The target was a deaminase from Acidimicrobiia bacteria. Its binding site was a largely helical patch, rich in acidic side chains and bordered by loops and a short stretch of strand.

Target sequence: MAAPVGPYTPAVRAGPWLVCSGQVGITPGDTPVLAEGLDAQVRQAMANVAALLEGQGLGWRDVVKATVFLADIADYVAFNEVYVEALGDHRPARSVVAVAGLPLGALVEIEVWAYSGADTGG

Starting antibody Fv: VH: QVQLQESGAGLVKPSETLSLTCGVAGGSIGIYVWSWIRQPPGKGLEWIGEISAKGRTYYNPSLKSRVTISVDTSKSQFSLKLSSVTAADTAVYYCARLDLITQAYIAYAYWGQGTLVTVSS VL: DIQMTQSPSILSASVGDRVTITCRASQSISDGLAWYQQKPGKAPTLVIYDATNLQSGVPSRFSGTESGTEFTLTISSLQPDDFATYYCQQLFKRPLTFGQGTKLEIK

Predicted starting complex, target first:
């Protein structure tokens, strides 16, 4: 997981909640680059979210809310195909919106809130 | 609230281009996917293709070589052109909006009333 | 392309009957399925989205279920307004294909 750059924190613990910064599909390491194409960017963004969660002993199964920002709403179907594959049976609350633009010209950004308390059954 | 209306010629000669426009009233074109769907008389529905306000298109592979879908956001319109038509292209043509219901799920919640286009000499 | 196969093609029933229409996908489509009602000369109207959720304004006698690649639309007690043609559609992978339709007729 790359160290944060600039005036923000990648994930903030607030009681039992972990509030995460939005993640775009940039690769980790010394020379981060955007993955090529929507499919690869979705996979990388989800992996970057997973890395933030893992740093707090959590995983996607602990995500309660996901907010998805798309550069073009026509990418919803292709995005959802990859997202569903990655999440299996887990279904957090989710919003998907189209935006005028994303950082670095990214095609997708994913922001999550996770809950680290006792099993909610849900 | 949002209303879709197809317009264009109802009769097209074989080998010519079918051209339709969908006018969108009572809502923004900018955050939705807009689609053309057709229904030959007495038959089922066929998805033709879609466009976003930013011009991103996807077409049914069965029609891809003959289909062009365009959008004009300043006029709140999107259009269909289908080239080299034959009698098999006779159908009711619908425009429709692909909605994001509860910000989570997609479906076609809003349809135009449909327009019959007949291909005949 | 994902093929959606509806059965039966025609279903005859009486007011008050419970009816079930089936749609089968040629591969997994997760929950990405909608049901539409179409009356003669009219555009389709949305009944069910995401396999099981009722669209706003649709009567509670309509319900949807899913099991693997098999999806059903059930009307628990037919009303006169329910005689129409019903289409399923998968919205998981392009092209966004429809089933062939089921015509629900008065017996």
């Amino acid at each position: 997981m790359a160290a944060p750059v600039g005036p923000y924190t990648p994930a903030v613990r607030a009681g039992p909640w972990l509030v995460c910064s939005g993640q775009v599909g940039i690769t980790p390491g010394d020379t981060p680059v955007l993955a090529e194409g929507l499919d690869a960017q979705v996979r990388q963004a989800m992996a970057n979210v997973a890395a933030l969660l893992e740093g707090q002993g959590l995983g996607w199964r602990d995500v309660v809310k996901a907010t998805v920002f798309l550069a073009d709403i026509a990418d919803y179907v292709a995005f959802n195909e990859v997202y569903v594959e990655a999440l299996g049976d887990h279904r957090p609350a989710r919003s998907v919106v189209a935006v005028a633009g994303l950082p670095l010209g990214a095609l997708v950004e994913i922001e999550v809130w996770a809950y680290s308390g006792a099993d909610t059954g849900g | 609230q949002v209303q879709l209306q197809e317009s264009g010629a109802g009769l097209v000669k074989p080998s010519e281009t079918l051209s339709l426009t969908c006018g969108v009233a009572g809502g923004s074109i900018g955050i939705y996917v807009w689609s053309w769907i057709r229904q030959p008389p007495g038959k089922g529905l066929e998805w033709i293709g879609e466009i976003s306000a930013k011009g991103r298109t996807y077409y049914n592979p069965s029609l891809k070589s003959r289909v062009t879908i365009s959008v004009d956001t300043s006029k709140s319109q999107f259009s269909l052109k289908l080239s080299s038509v034959t009698a098999a292209d006779t159908a009711v043509y619908y425009c429709a909006r692909l909605d994001l219901i509860t910000q989570a799920y997609i479906a076609y919640a809003y349809w135009g009333q449909g327009t019959l286009v007949t291909v005949s000499s | 392309d994902i093929q959606m196969t509806q059965s039966p093609s025609i279903l005859s029933a009486s007011v008050g009957d419970r009816v079930t229409i089936t749609c089968r996908a040629s591969q997994s489509i997760s929950d990405g399925l909608a049901w539409y009602q179409q009356k003669p000369g009219k555009a389709p109207t949305l009944v069910i989205y995401d396999a099981t959720n009722l669209q706003s304004g649709v009567p509670s006698r309509f319900s949807g279920t899913e099991s693997g690649t098999e999806f059903t639309l059930t009307i628990s007690s037919l009303q006169p307004d329910d005689f129409a043609t019903y289409y399923c559609q998968q919205l998981f992978k392009r092209p966004l294909t429809f089933g062939q339709g089921t015509k629900l007729e008065i017996k």

Every structure and outcome here was predicted, with no binding measurements involved. HC and LC mark the antibody's heavy and light chains, each numbered sequentially rather than by an antibody convention. Every round began from the incumbent, the best design up to that point.

## Round 1: HC Q103E

HC Q103E, in CDR-H3, was predicted to be tolerated, and with no real change the starting design remained the incumbent. The glutamine had shared a backbone-to-backbone hydrogen bond with target V96, which the glutamate only grazed. The backbone of HC A104 also lost its bond to target R94, suggesting that these particular links to the strand were dispensable.

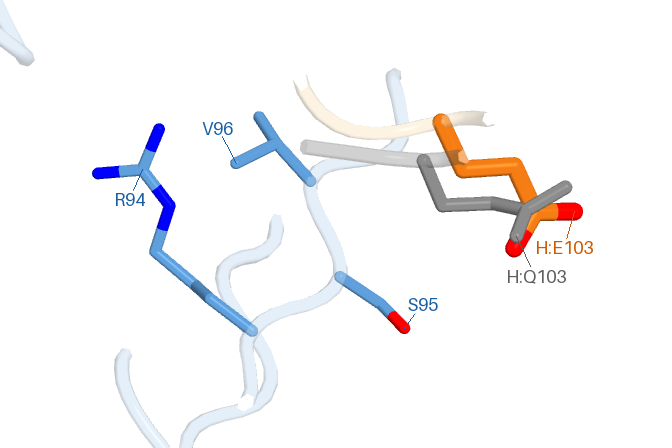
HC Q103E beside target R94, S95 and V96, with the old side chain in gray, the new one in orange and target residues in blue. Each close-up shows one of several predicted models, with close polar atoms joined by dashes; some don't hold up in repeat predictions, and the text doesn't count them.

## Round 2: HC E50L and HC Y58K

Together, the CDR-H2 mutations HC E50L and HC Y58K were predicted to be damaging and were dropped. HC E50 had only brushed target A74, while HC Y58 had rested against it and hydrogen-bonded to target D75. The variant could not be placed reliably on the target, so its contacts were unknown. Lysine might seem a natural partner for aspartate, but it lacks tyrosine's flat packing surface. Either mutation could have been responsible.

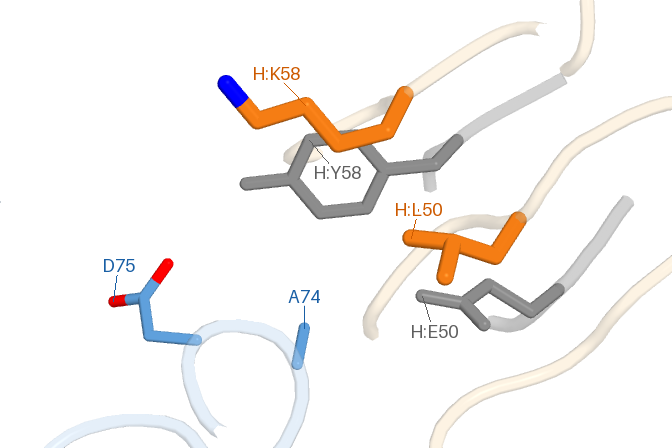
HC Y58K and HC E50L with target A74 and D75.

## Round 3: HC S52M and LC F92N

Combining HC S52M in CDR-H2 with LC F92N in CDR-L3 was predicted to be severely damaging, so the incumbent stayed. The serine had hydrogen-bonded to target D72, and the phenylalanine had lain against target E81. No trustworthy model of the new complex emerged. Methionine replaces a small hydroxyl with bulk, and asparagine gives up an aromatic ring, making both plausible causes.

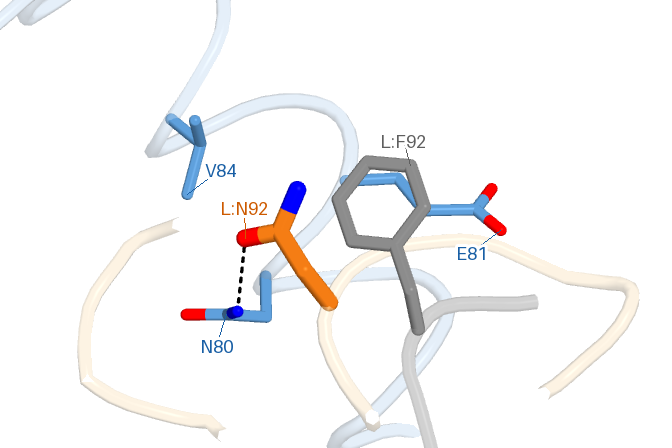
LC F92N near target N80, E81 and V84.

## Round 4: HC I31V and HC Y58R

HC I31V in CDR-H1, paired with HC Y58R, was predicted to be damaging and was not kept. The isoleucine had made only glancing contact with target I73, whereas the tyrosine had engaged target A74 and D75. The new binding geometry was uncertain. As in round 2, replacing the tyrosine with a positive residue accompanied a setback, though neither round isolated that change.

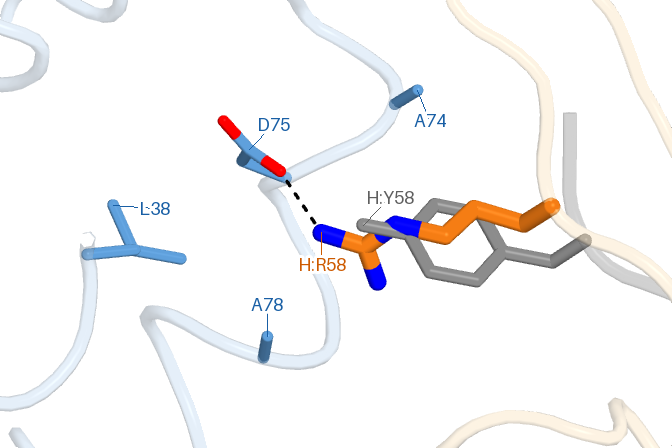
HC Y58R with target L38, A74, D75 and A78.

## Round 5: HC V33L and LC L96W

For HC V33L in CDR-H1 plus LC L96W in CDR-L3, the predicted effect was highly damaging, and both were discarded. The valine had nestled against target I73 and A74, while LC L96 had no consistent target contact. Both mutations added bulk and may have caused crowding, but the variant's placement was too doubtful to show it.

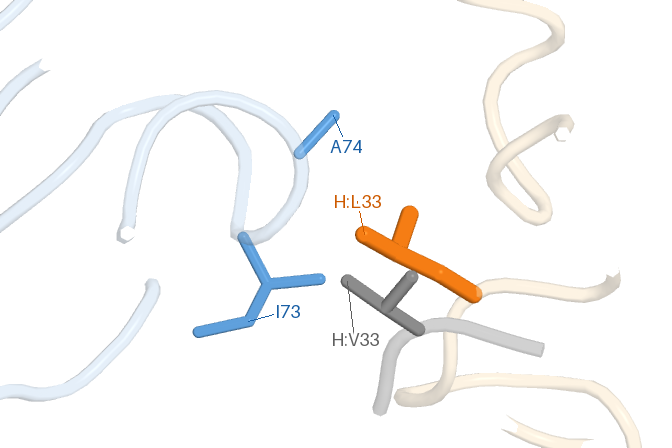
HC V33L beside target I73 and A74.

## Round 6: HC V33L and HC A104S

With HC A104S in CDR-H3 as its partner, HC V33L gave a variant whose changes were predicted to be damaging, leaving the incumbent in place. Beforehand, HC V33 had touched target I73 and A74, and the backbone of HC A104 had hydrogen-bonded to target Y76 and R94. Serine can make the same backbone bonds in principle, but there was no dependable structure in which to check.

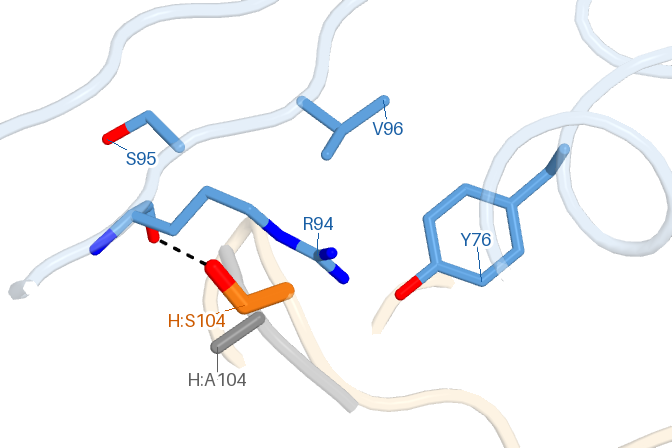
HC A104S with target Y76, R94, S95 and V96.

## Round 7: HC A104V

On its own, HC A104V was predicted to be damaging and was set aside. Alanine's backbone bonds to target Y76 and R94 had held this part of the loop close to the surface. A branched valine may have been too bulky for that approach, although its own contacts could not be established.

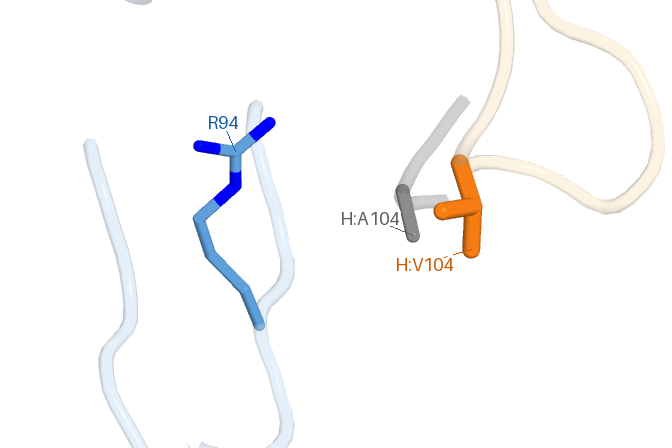
HC A104V near target R94.

## Round 8: HC V33L and LC N53T

The pairing of HC V33L with LC N53T, in CDR-L2, was predicted to be severely damaging and went no further. LC N53 had made no lasting contact with the target, and the variant's binding mode was unresolved. All three variants carrying HC V33L had now fared poorly. This suggested that the space beside target I73 and A74 suited valine better than leucine, though the mutation was never tested alone.

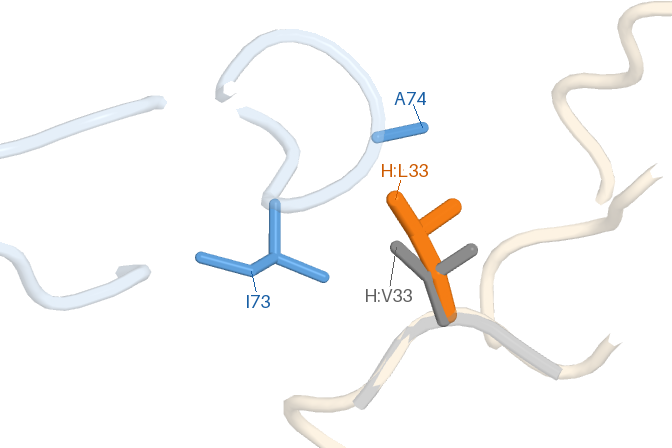
HC V33L with target I73 and A74, the variant superimposed on the earlier design's pose.

## Round 9: HC R56Y

The single CDR-H2 mutation HC R56Y was predicted to be strongly damaging, so the starting design held. The arginine had stretched across target D72 and A74 and formed a salt bridge with target D75. Where the tyrosine would sit was unclear, but a neutral ring cannot supply the positive charge that probably suited this acidic patch.

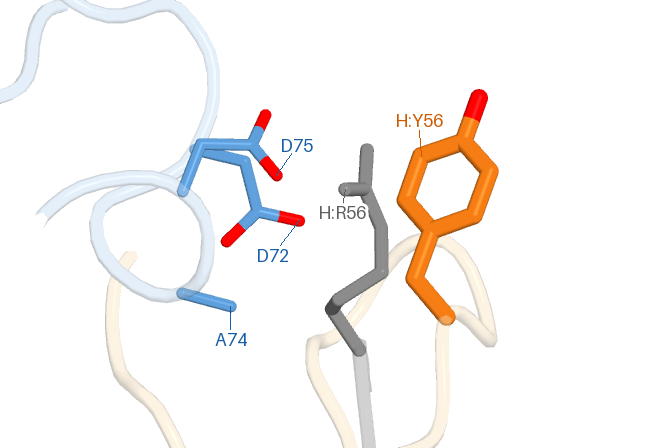
HC R56Y with target D72, A74 and D75.

## Round 10: LC S30D and LC R94N

LC S30D in CDR-L1 and LC R94N in CDR-L3 were jointly predicted to be highly advantageous, and the variant became the incumbent. The serine had touched target V84 and hydrogen-bonded to target R91, with which the aspartate now formed a salt bridge. LC R94 had bonded to the backbone of target A74 and leaned on target V77, whereas the asparagine merely skimmed V77.

Elsewhere, HC Y58 gained contact with target A78, while the backbone bonds from HC Q103 to target V96 and from HC A104 to target R94 disappeared. The new charge pair was an appealing explanation, but its effect could not be separated from that of LC R94N.

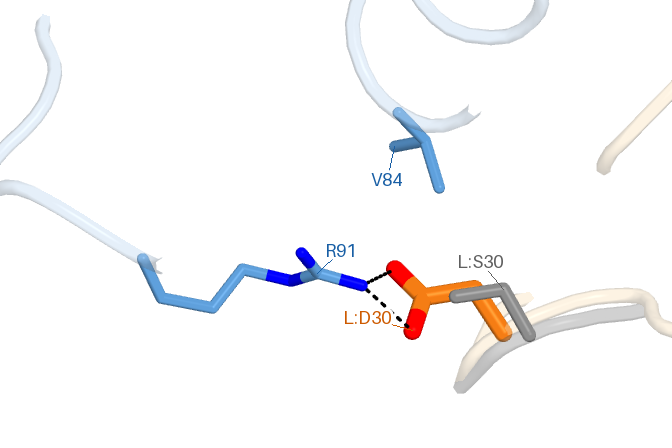
LC S30D beside target V84 and R91.

## Round 11: HC Q103E and HC A104S

Applied together, HC Q103E and HC A104S were predicted to be tolerated, ranking about level with the incumbent without replacing it. The glutamine had lightly touched target V96, while the glutamate settled against target R94. The serine kept alanine's backbone bond to target Y76 and added a hydrogen bond to the backbone of target R94. These extra contacts brought no evident benefit.

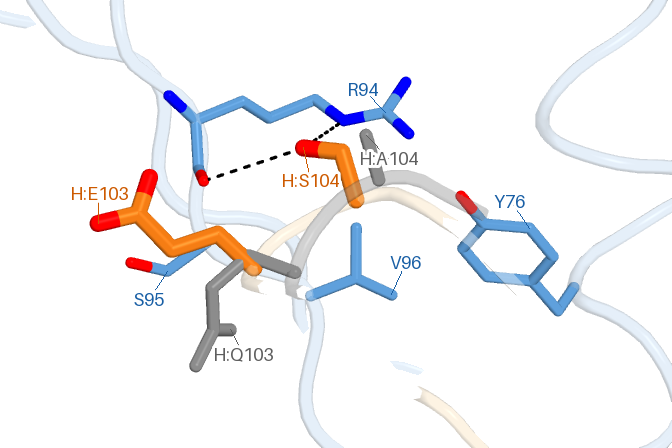
HC Q103E and HC A104S with target Y76, R94, S95 and V96.

## Round 12: HC K54V

In CDR-H2, HC K54V was predicted to be very damaging, and the lysine was retained. It had lain along target D72 and hydrogen-bonded to the backbones of target A71 and V99, whereas valine scarcely reached D72. HC Q103 regained its backbone bond to target V96, and HC Y58 lost contact with target A78. Lysine's long reach and charged tip probably mattered here, and valine offers neither.

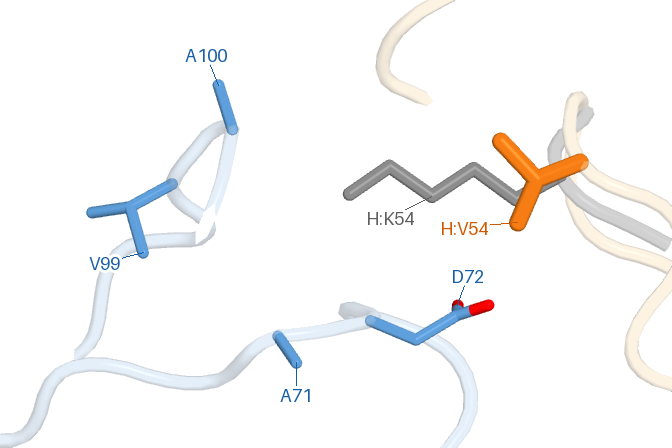
HC K54V with target A71, D72, V99 and A100.

## Round 13: HC I106M

HC I106M, in CDR-H3, was predicted to be advantageous and joined the LC mutations in a new incumbent. Both isoleucine and methionine sat against target Y76, so the visible differences lay elsewhere. HC Q103 gained hydrogen bonds through its backbone to target Y76 and R94, and also bonded to the backbone of target V96. HC Y58 lost its packing against target A74 and A78. The flexible, unbranched methionine may have let the loop settle more comfortably along the strand.

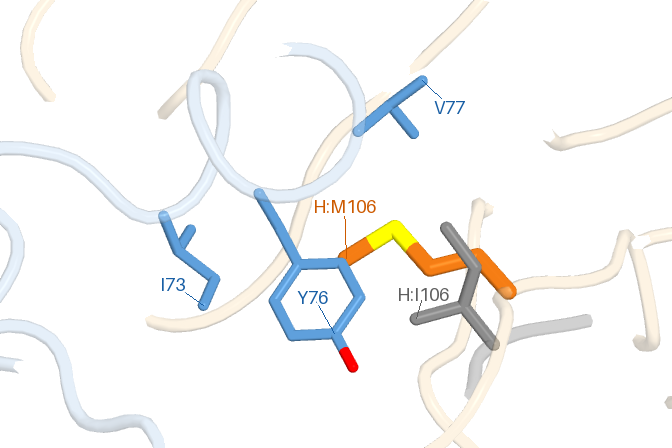
HC I106M near target I73, Y76 and V77.

## Round 14: HC I31G and HC A104G

Introducing glycines through HC I31G and HC A104G was predicted to be advantageous, and both were carried forward. HC position 31 still only brushed target I73, and HC position 104 kept its backbone bond to target Y76, so the contacts did not explain the gain. Glycine's backbone freedom may have eased strain in either loop.

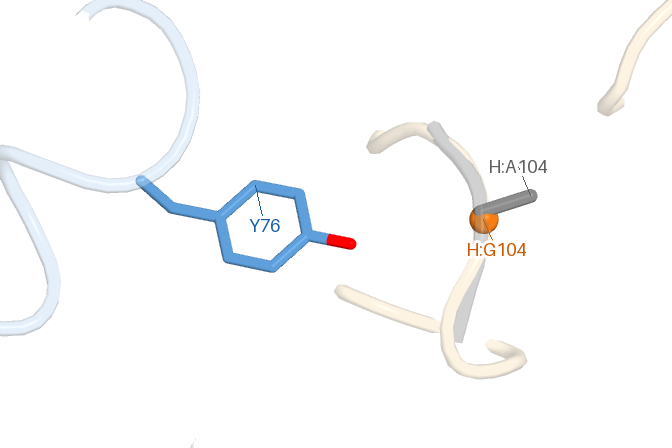
HC A104G beside target Y76.

## Round 15: HC S52A and LC D30L

The combination of HC S52A and LC D30L was predicted to be damaging, so the incumbent stood. Alanine touched target A74 but lacked serine's hydrogen bond to target D72. Leucine kept the contact with target V84 that the aspartate had by then acquired, but lost the salt bridge to target R91.

HC K54 also traded its packing against target D72 for a bond to the backbone of target A100, and HC Q103 lost its backbone bond to target R94. Each mutation removed a polar interaction, so either could have contributed.

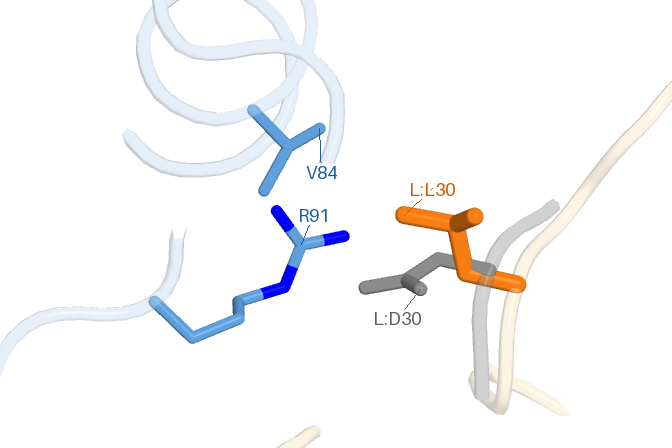
LC D30L with target V84 and R91.

## What the predictions favored

The best design overall came from round 14 and carried HC I31G, HC A104G, HC I106M, LC S30D and LC R94N. It ranked far above the start, and its interface was predicted with confidence.

Final design: VH: QVQLQESGAGLVKPSETLSLTCGVAGGSIGGYVWSWIRQPPGKGLEWIGEISAKGRTYYNPSLKSRVTISVDTSKSQFSLKLSSVTAADTAVYYCARLDLITQGYMAYAYWGQGTLVTVSS VL: DIQMTQSPSILSASVGDRVTITCRASQSIDDGLAWYQQKPGKAPTLVIYDATNLQSGVPSRFSGTESGTEFTLTISSLQPDDFATYYCQQLFKNPLTFGQGTKLEIK

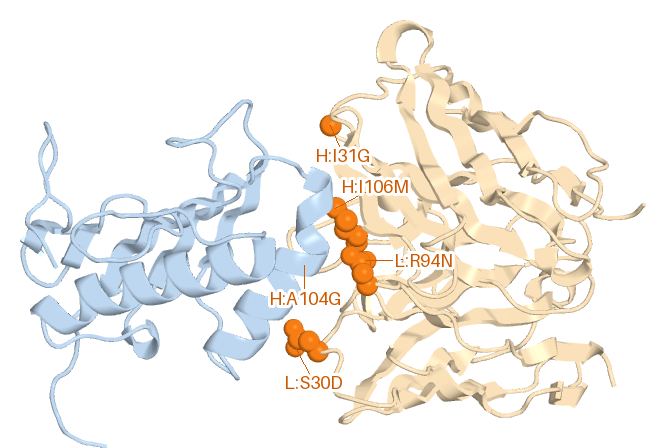
The whole final complex, with the target in pale blue, the binder in pale orange and side chains that differ from the start as orange spheres.

The predictions most clearly favored long, positive side chains in CDR-H2: HC K54 reaching the backbones of target A71 and V99, and HC R56 pairing with target D75. Hydroxyl-bearing HC S52 and HC Y58 complemented target D72 and D75, though their support came from paired mutations. The same caveat applied to an acidic LC position 30 facing target R91. In the final model, LC F92 covered target E81 and V84, and LC K93, which was never varied, formed a salt bridge with E81.

Around target I73, A74 and Y76, the favored arrangement was a compact valine at HC 33, a flexible methionine at HC 106 and a small residue at HC 104, alongside the unchanged HC L100. HC Q103 lined the target strand but tolerated glutamate. The predictions argued against removing the CDR-H2 positive charges or putting valine at HC 104 and, less directly, against enlarging HC 33, putting a positive residue at HC 58, or making HC 52 and LC 30 nonpolar.